Shaping a minibinder for an Actinomadura CHAP domain

This site on a CHAP domain-containing protein from Actinomadura poses a mixed chemical problem. Much of it is loop, with exposed backbone and charges of both signs lying beside aliphatic and aromatic side chains. A 64-residue minibinder has to cover the greasy parts while satisfying the polar groups it buries. All structures and binding changes here come from computational prediction, not measurement.

Target sequence: GASAQDVINLARTQVGTHEDASGNSKFNNWYIDSALGQQNAHRIGAKSASVYKGQSWCDMFVSWLGQHTGTKGMGADAYTVSHAQWFKKTGRFGQTAKPGAVVFFAWNGGGIKGIDHVGIVVKDNHDGTINTIEGNTGNAVKTKVRDTSTVAGYGYPEYR

Starting binder: MKRRYLIVEFRAPNGKIFKFIYDLDTQELYQITSGRLTSTEFEQLMQFLKKHGIDPYYRRRRRR

Predicted complex (target, then binder):
Amino acid sequence: GASAQDVINLARTQVGTHEDASGNSKFNNWYIDSALGQQNAHRIGAKSASVYKGQSWCDMFVSWLGQHTGTKGMGADAYTVSHAQWFKKTGRFGQTAKPGAVVFFAWNGGGIKGIDHVGIVVKDNHDGTINTIEGNTGNAVKTKVRDTSTVAGYGYPEYR
Amino acid sequence: MKRRYLIVEFRAPNGKIFKFIYDLDTQELYQITSGRLTSTEFEQLMQFLKKHGIDPYYRRRRRR
């Protein structure tokens, strides 16, 4: 199985990937063409996954990382709230930053229901900040140093 | 040939208002308000559209 470092390494290779002028990224395109994207389009009542074109793609990026590393227990979902709820239902949601964890941000609070952004933890700096790799940040994949005060929680894939 | 385009106004539960142009011929939805929807707002938009019988094939962010 995949390690946390495998996911982080793949994410690093994607830093600088930028969406086009209409807000669409290669991660949207992958999601639209994937079995996962088709399933999730049906979940929301859409006839076609094309509805995801130009949509917020931070969680498509996380989903892409999981699929392309073969990571068990990453989950896959463009909808950040649903993705966090899935981690919680499977007993893999918590409040401790770990390398490779999926971090869920709620900029305005409100717990899981308030989640509006997601990324991959690189490390906990132990000073109230974490280093992350995130999609759809400044319209691109970027590394960030994030204050943990807005973190709703972390999802823990089944890393080896 | 009377109307090809509708203006769709969606009031998200969080109080934000989003407006779109819906093309009745192509079933494309084009956002005319600024600001990208979060994944939550998008899910809520899709539920709203379903309730009103609007079934877009794809959606495109619009800045102009």

Each trial makes its swaps in the parent sequence, the best binder so far.

1. What Leu37Ile + Phe42Gln + Glu43Gln does to predicted binding is weaken it sharply. In the parent, Phe42 lies against the target's Ile44, Val51, Tyr52 and Gln55, Glu43 pairs with target Arg43, and Leu37 makes a backbone hydrogen bond to target Ser56. The variant has no reliable pose, but putting an amide on that largely hydrophobic patch is a plausible cost.

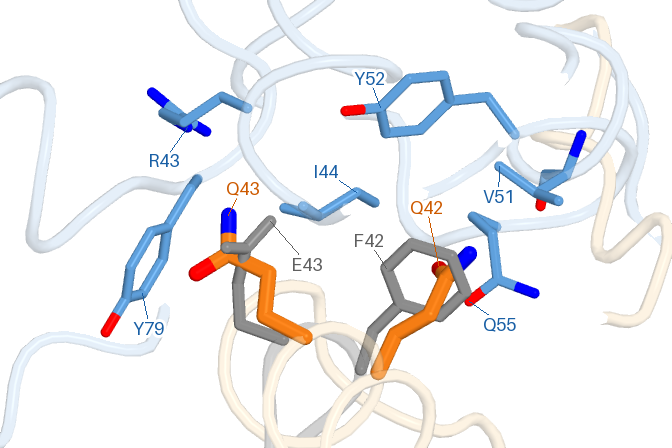
Phe42Gln and Glu43Gln overlaid on the parent pose near target Arg43, Ile44 and Tyr52, with old side chains gray, new ones orange and target residues blue. Each close-up shows one of several predicted models, with close polar atoms joined by dashes; the description keeps to bonds found in a majority of the models.

2. There is reason to expect that Glu43Gln + Arg59Asn + Arg61Trp makes binding weaker. Neutral replacements cannot keep the salt bridges from Glu43 to target Arg43 and from Arg61 to target Glu19, and asparagine may fall short of Arg59's partner, target Gln55. With the placement uncertain, these remain inferences.

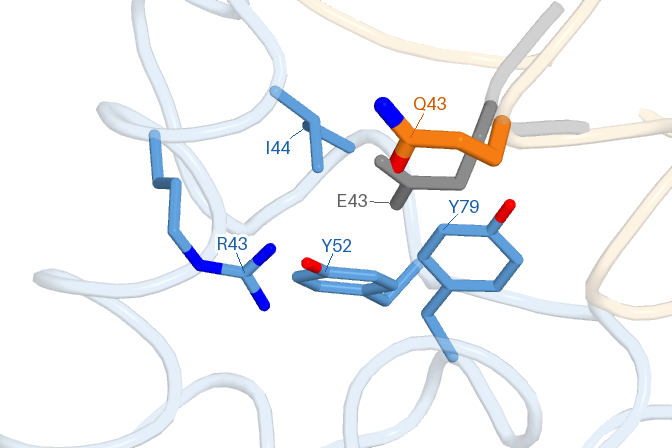
Glu43Gln beside target Arg43, Ile44 and Tyr79.

3. Against the parent sequence, Ser39Arg + Arg61Glu loses heavily on predicted affinity. Ser39 sits against the target's Tyr79 and hydrogen-bonds to its Thr80, where arginine may be too long, while position 61 reverses charge near target Glu19. No dependable pose emerges to distinguish these explanations.

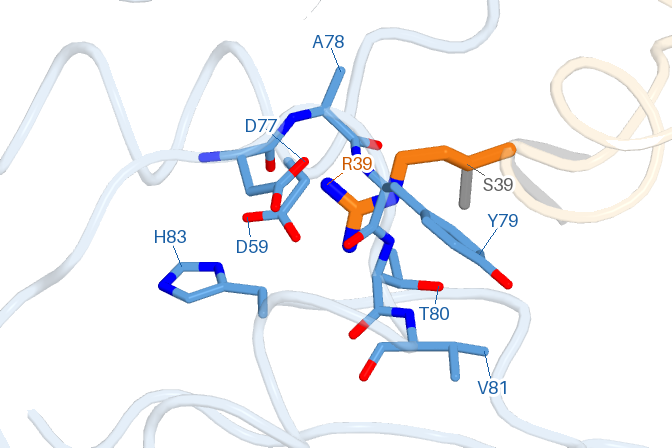
Ser39Arg overlaid on the parent pose near target Tyr79 and Thr80.

4. For Ser39Gln + Glu43His, the computed verdict is destabilizing for binding. Both swaps fall in the binder's first helix, facing target Tyr79, and replace the side chains bonded to target Thr80 and Arg43. The model cannot place the variant convincingly, so the cause stays open.

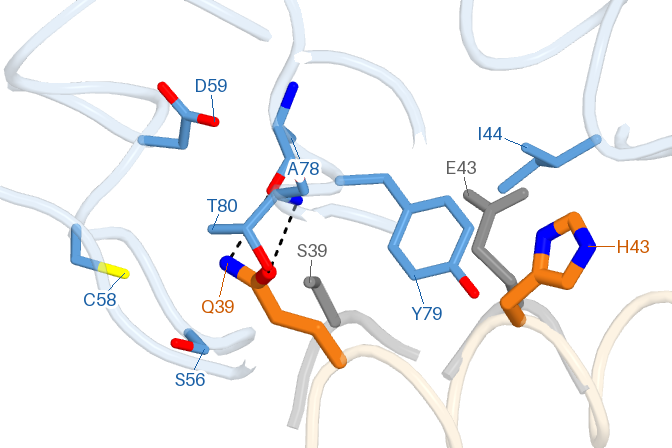
Ser39Gln and Glu43His near target Ala78, Tyr79 and Thr80.

5. With Arg36Tyr + Tyr58Leu + Arg61Tyr, the predicted affinity falls. Both arginines pair with the target's Glu19, and Arg36 also hydrogen-bonds to its Asn136, whereas Tyr58 only grazes target Ser50. The new pose is unresolved, but stripping positive charge from around Glu19 is a reasonable suspect.

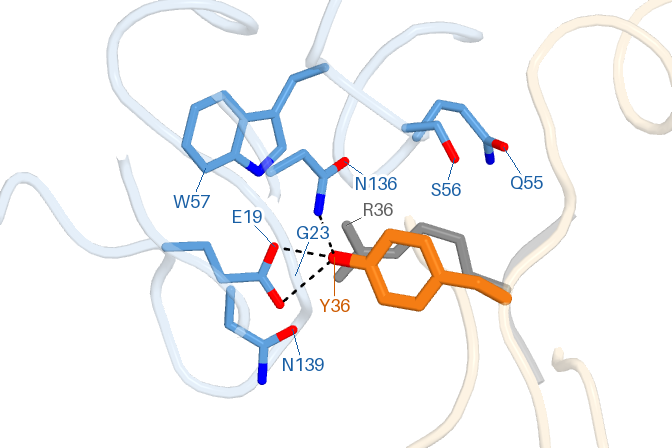
Arg36Tyr near target Glu19, Ser56 and Asn136.

6. The thing to know about Glu43Asp + Tyr57Gln + Arg59Lys is that it greatly weakens the modelled interaction. Both charges are conserved, but shorter side chains may miss the target's Arg43 and Gln55. Tyr57 bonds to target Ser50 through its backbone, which glutamine could also do. Without a trustworthy pose, the size of the loss is unexplained.

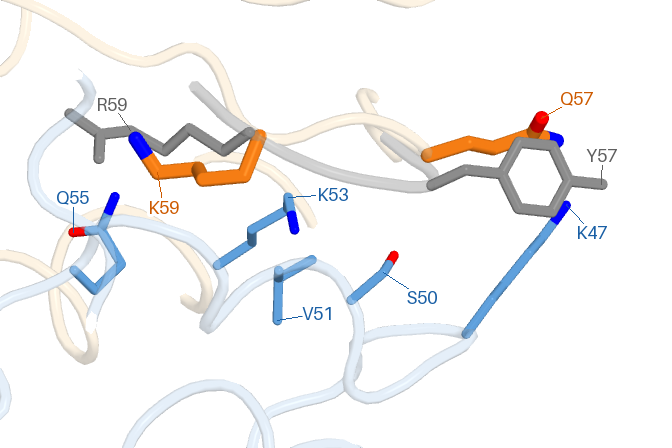
Tyr57Gln and Arg59Lys near target Ser50, Val51 and Gln55.

7. What Arg36Lys + Glu43His + Asp55Ala does to predicted binding is strengthen it. Lys36 keeps arginine's contacts with the target's Glu19, Ser56 and Asn136, and adds a hydrogen bond to its Gly23 backbone and packing against its Gln55. His43 and Ala55 give up salt bridges but still rest on target Tyr79 and Lys47, respectively. Binder Pro56 gains a backbone hydrogen bond to that lysine, so closer loop pairing may offset the lost charges. This becomes the parent sequence.

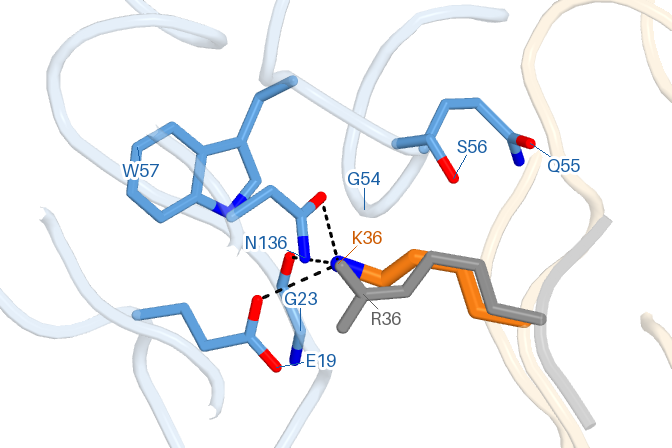
Arg36Lys among target Glu19, Gly23, Ser56 and Asn136.

8. There is reason to expect that Thr40Trp + Met46Leu + Arg61Ser makes binding much weaker. In the parent, Thr40 hydrogen-bonds to the target's Ile115 backbone, Met46 covers its Ile44 and Ala46, and Arg61 now makes only glancing contact. A bulky indole or a branched leucine could spoil the helix's fit, though no credible pose confirms either.

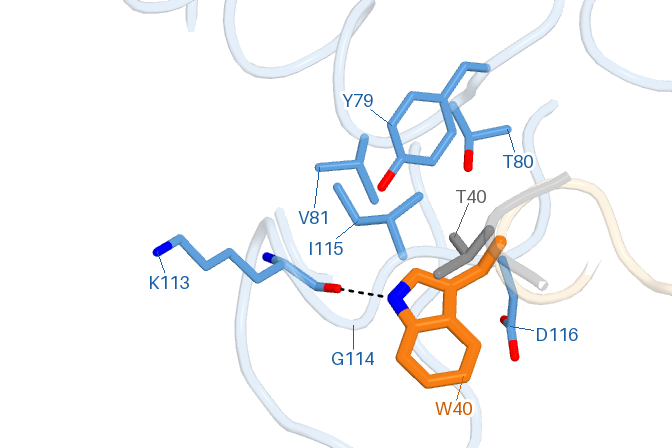
Thr40Trp near target Thr80, Ile115 and Asp116.

9. Against the parent sequence, Met46Arg + Ala55Arg loses badly on computed affinity. One new positive charge replaces the methionine on the target's hydrophobic Ile44, and the other replaces the alanine against its Lys47. Desolvation and repulsion are sensible guesses, as the complex is not reliably modelled.

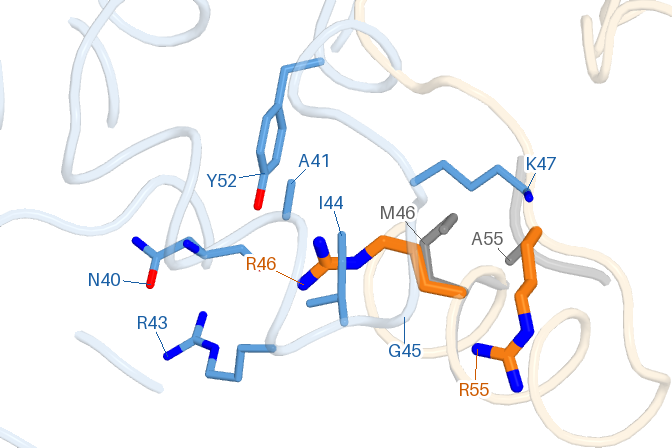
Met46Arg and Ala55Arg overlaid on the parent pose near target Ile44 and Lys47.

10. For Lys36Glu + Leu37Glu + Arg61Glu, the predicted verdict is strongly destabilizing. The binder's position is uncertain here too. The clearest liability is at 36, where an acid replaces the lysine that pairs with target Glu19 and donates a hydrogen bond to the target's Gly23 backbone.

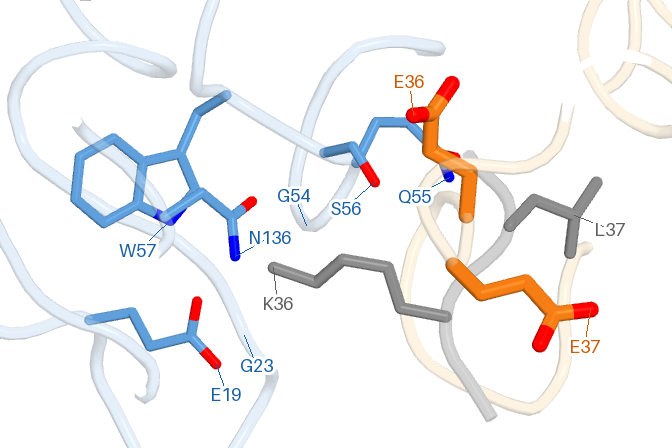
Lys36Glu and Leu37Glu overlaid on the parent pose near target Glu19, Gly23 and Ser56.

11. With Arg59Ile + Arg61Glu, the modelled affinity rises. Ile59 gives up arginine's hydrogen bond to target Gln55 and only brushes the surface, and Glu61 finds no lasting partner. Elsewhere, binder Lys50 gains a hydrogen bond to the target's Arg43 backbone and His43 reaches target Ala78, while a few other contacts lapse. The swaps' own contacts do not explain the gain, although isoleucine may suit the binder's strand. Both are carried forward.

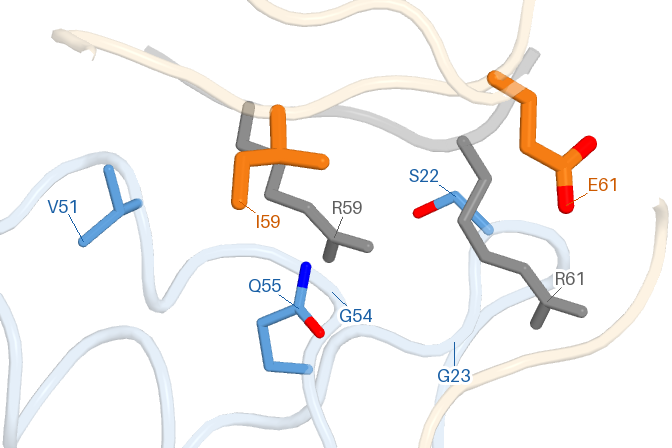
Arg59Ile and Arg61Glu near target Ser22, Val51 and Gln55.

12. The thing to know about Leu37Phe + Met46Ile + Tyr58Phe is that it markedly weakens the predicted interaction. Phe37 keeps the backbone bond to target Ser56, but neighbouring Lys36 loses its hold on the target's Gly23, Gln55 and Ser56. Ile46 still meets target Ile44 but trades Ala46 for Gly45, and Phe58 loses target Lys53. These hydrophobic replacements seem to loosen the fit at several points.

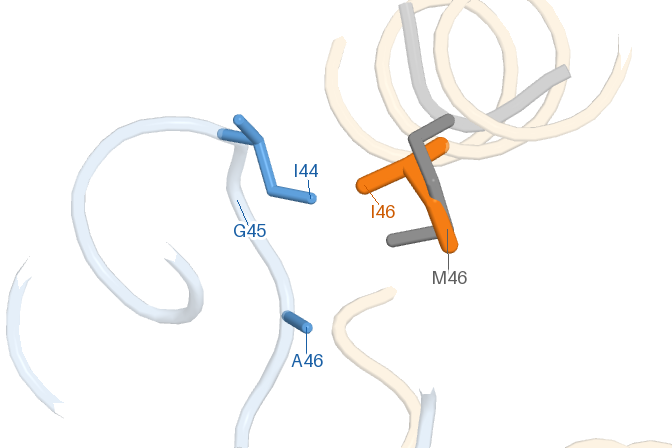
Met46Ile beside target Ile44, Gly45 and Ala46.

13. What Ser39Gln + Thr40Ala + Glu61Arg does to computed binding is strengthen it. Serine bonded to the target's Ala78 and Thr80 backbone, whereas the longer Gln39 spans its Thr80 and Asp116, hydrogen-bonding to both. Ala40 trades threonine's bonds to target Thr80 and Ile115 for a backbone bond to Asp116, which binder Thr38 now engages too. The restored Arg61 reaches the backbone of target Ser22 and Gly54. Ser39Gln was part of a loss in trial 4, so it may depend on its surroundings, perhaps the smaller neighbour at 40. All three swaps join the parent sequence.

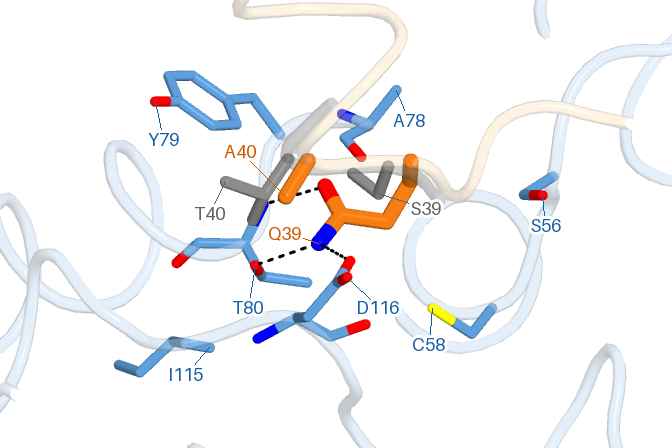
Ser39Gln and Thr40Ala near target Thr80, Ile115 and Asp116.

14. There is reason to expect that Thr38Asn + His43Met + Ala55Gln makes binding weaker. Asn38 loses threonine's grip on target Asp116, Met43 keeps target Ile44 and Tyr79 but drops Ala78, and Gln55 only skims target Lys47, where alanine packed. Binder Lys36 also loses its salt bridge to target Glu19. New contacts from Gln39 to the target's Ala78 and Tyr79 apparently do not compensate.

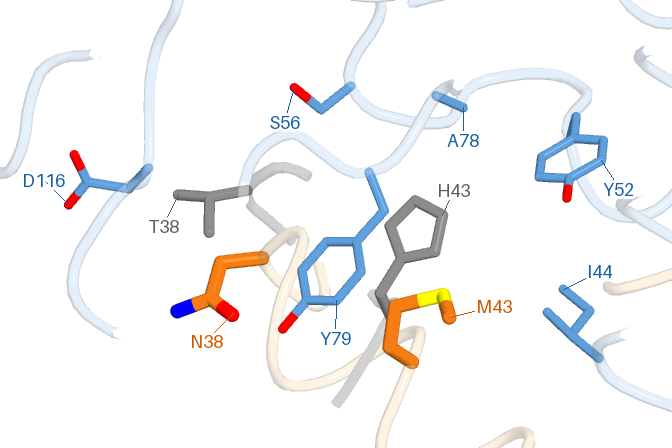
His43Met and Thr38Asn near target Ile44, Tyr79 and Asp116.

15. Against the parent sequence, Thr38Ser + Tyr57Lys roughly ties on predicted affinity. Ser38 keeps the hydrogen bond to target Asp116 but not the packing. Lys57 lies along the target's Lys47 and Ser48, as tyrosine did, and adds a backbone bond to its Val51, while binder Gln39 sheds some contacts. Gains and losses may cancel, and the parent stays.

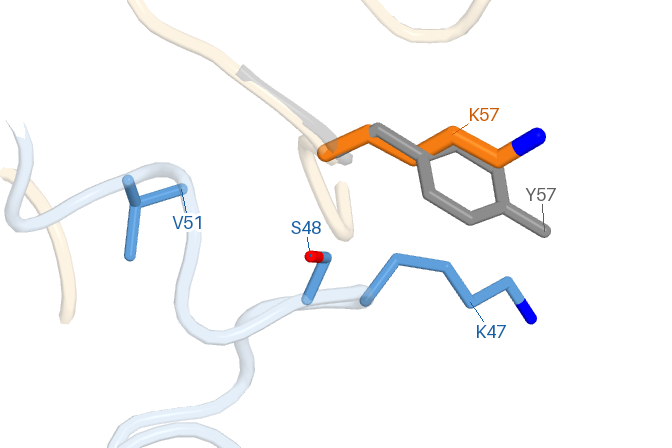
Tyr57Lys beside target Lys47, Ser48 and Val51.

16. For Met46Asp + Lys50Arg + Tyr58Trp, the modelled verdict is severely destabilizing. Aspartate replaces the nonpolar cover on target Ile44. Larger side chains replace Lys50, bonded to the target's Arg43 backbone, and Tyr58, resting on its Ser50 and Lys53. Burying an acid looks costly, but no firm pose supports singling it out.

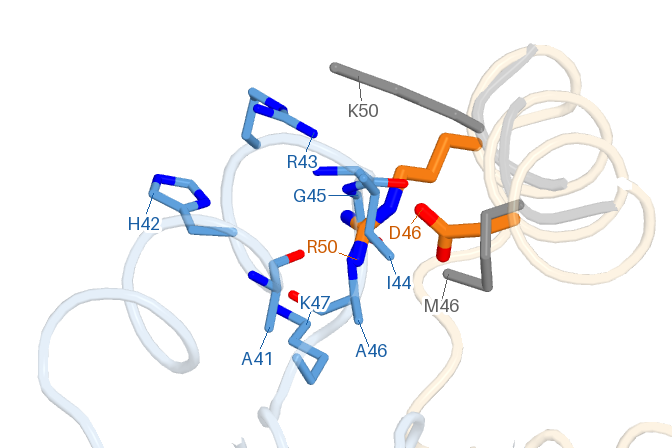
Lys50Arg and Met46Asp overlaid on the parent pose near target Arg43, Ile44 and Ala46.

The best design is that of trial 13, carrying Arg36Lys + Ser39Gln + Thr40Ala + Glu43His + Asp55Ala + Arg59Ile. It is predicted to bind far better than the start, through a confidently modelled interface.

Final binder: MKRRYLIVEFRAPNGKIFKFIYDLDTQELYQITSGKLTQAEFHQLMQFLKKHGIAPYYIRRRRR

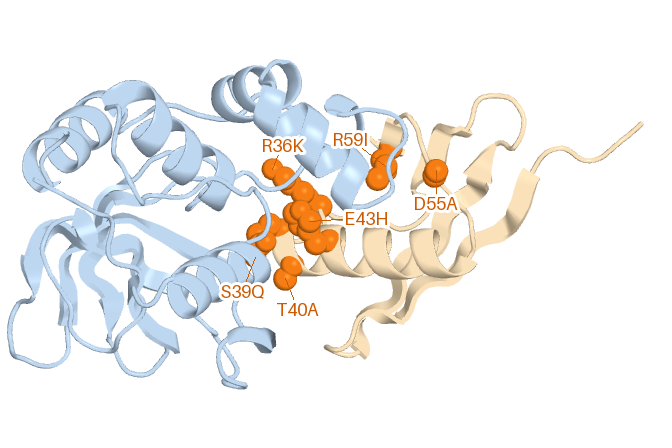
The final complex, with the target pale blue, the binder pale orange and side chains that differ from the start as orange spheres.

No swap was tested alone, so the lessons are inferences. The predictions favor a hydrophobic centre, with binder Phe42 and Met46 over the target's Ile44 and its neighbours, and His43 against its Tyr79. Every variant that replaced Phe42 or Met46 fared much worse.

Around that centre, they favor a positive side chain at binder position 36, lysine in the best design, for the target's Glu19 and Asn136. The target's Thr80 and Asp116 are well served by a small hydroxyl at 38, glutamine at 39 and alanine at 40. A small residue at 55 accompanies backbone pairing between binder Pro56 and target Lys47, while Lys50 and Tyr58 hold the nearby edge. Positions 57 and 61 appear more tolerant.

The predictions argue against charge at 46, an acid at 36, a bulky ring at 40 and arginine at 39 or 55. They do not favor keeping every salt bridge, since those to the target's Arg43 and Lys47 were given up as modelled binding improved.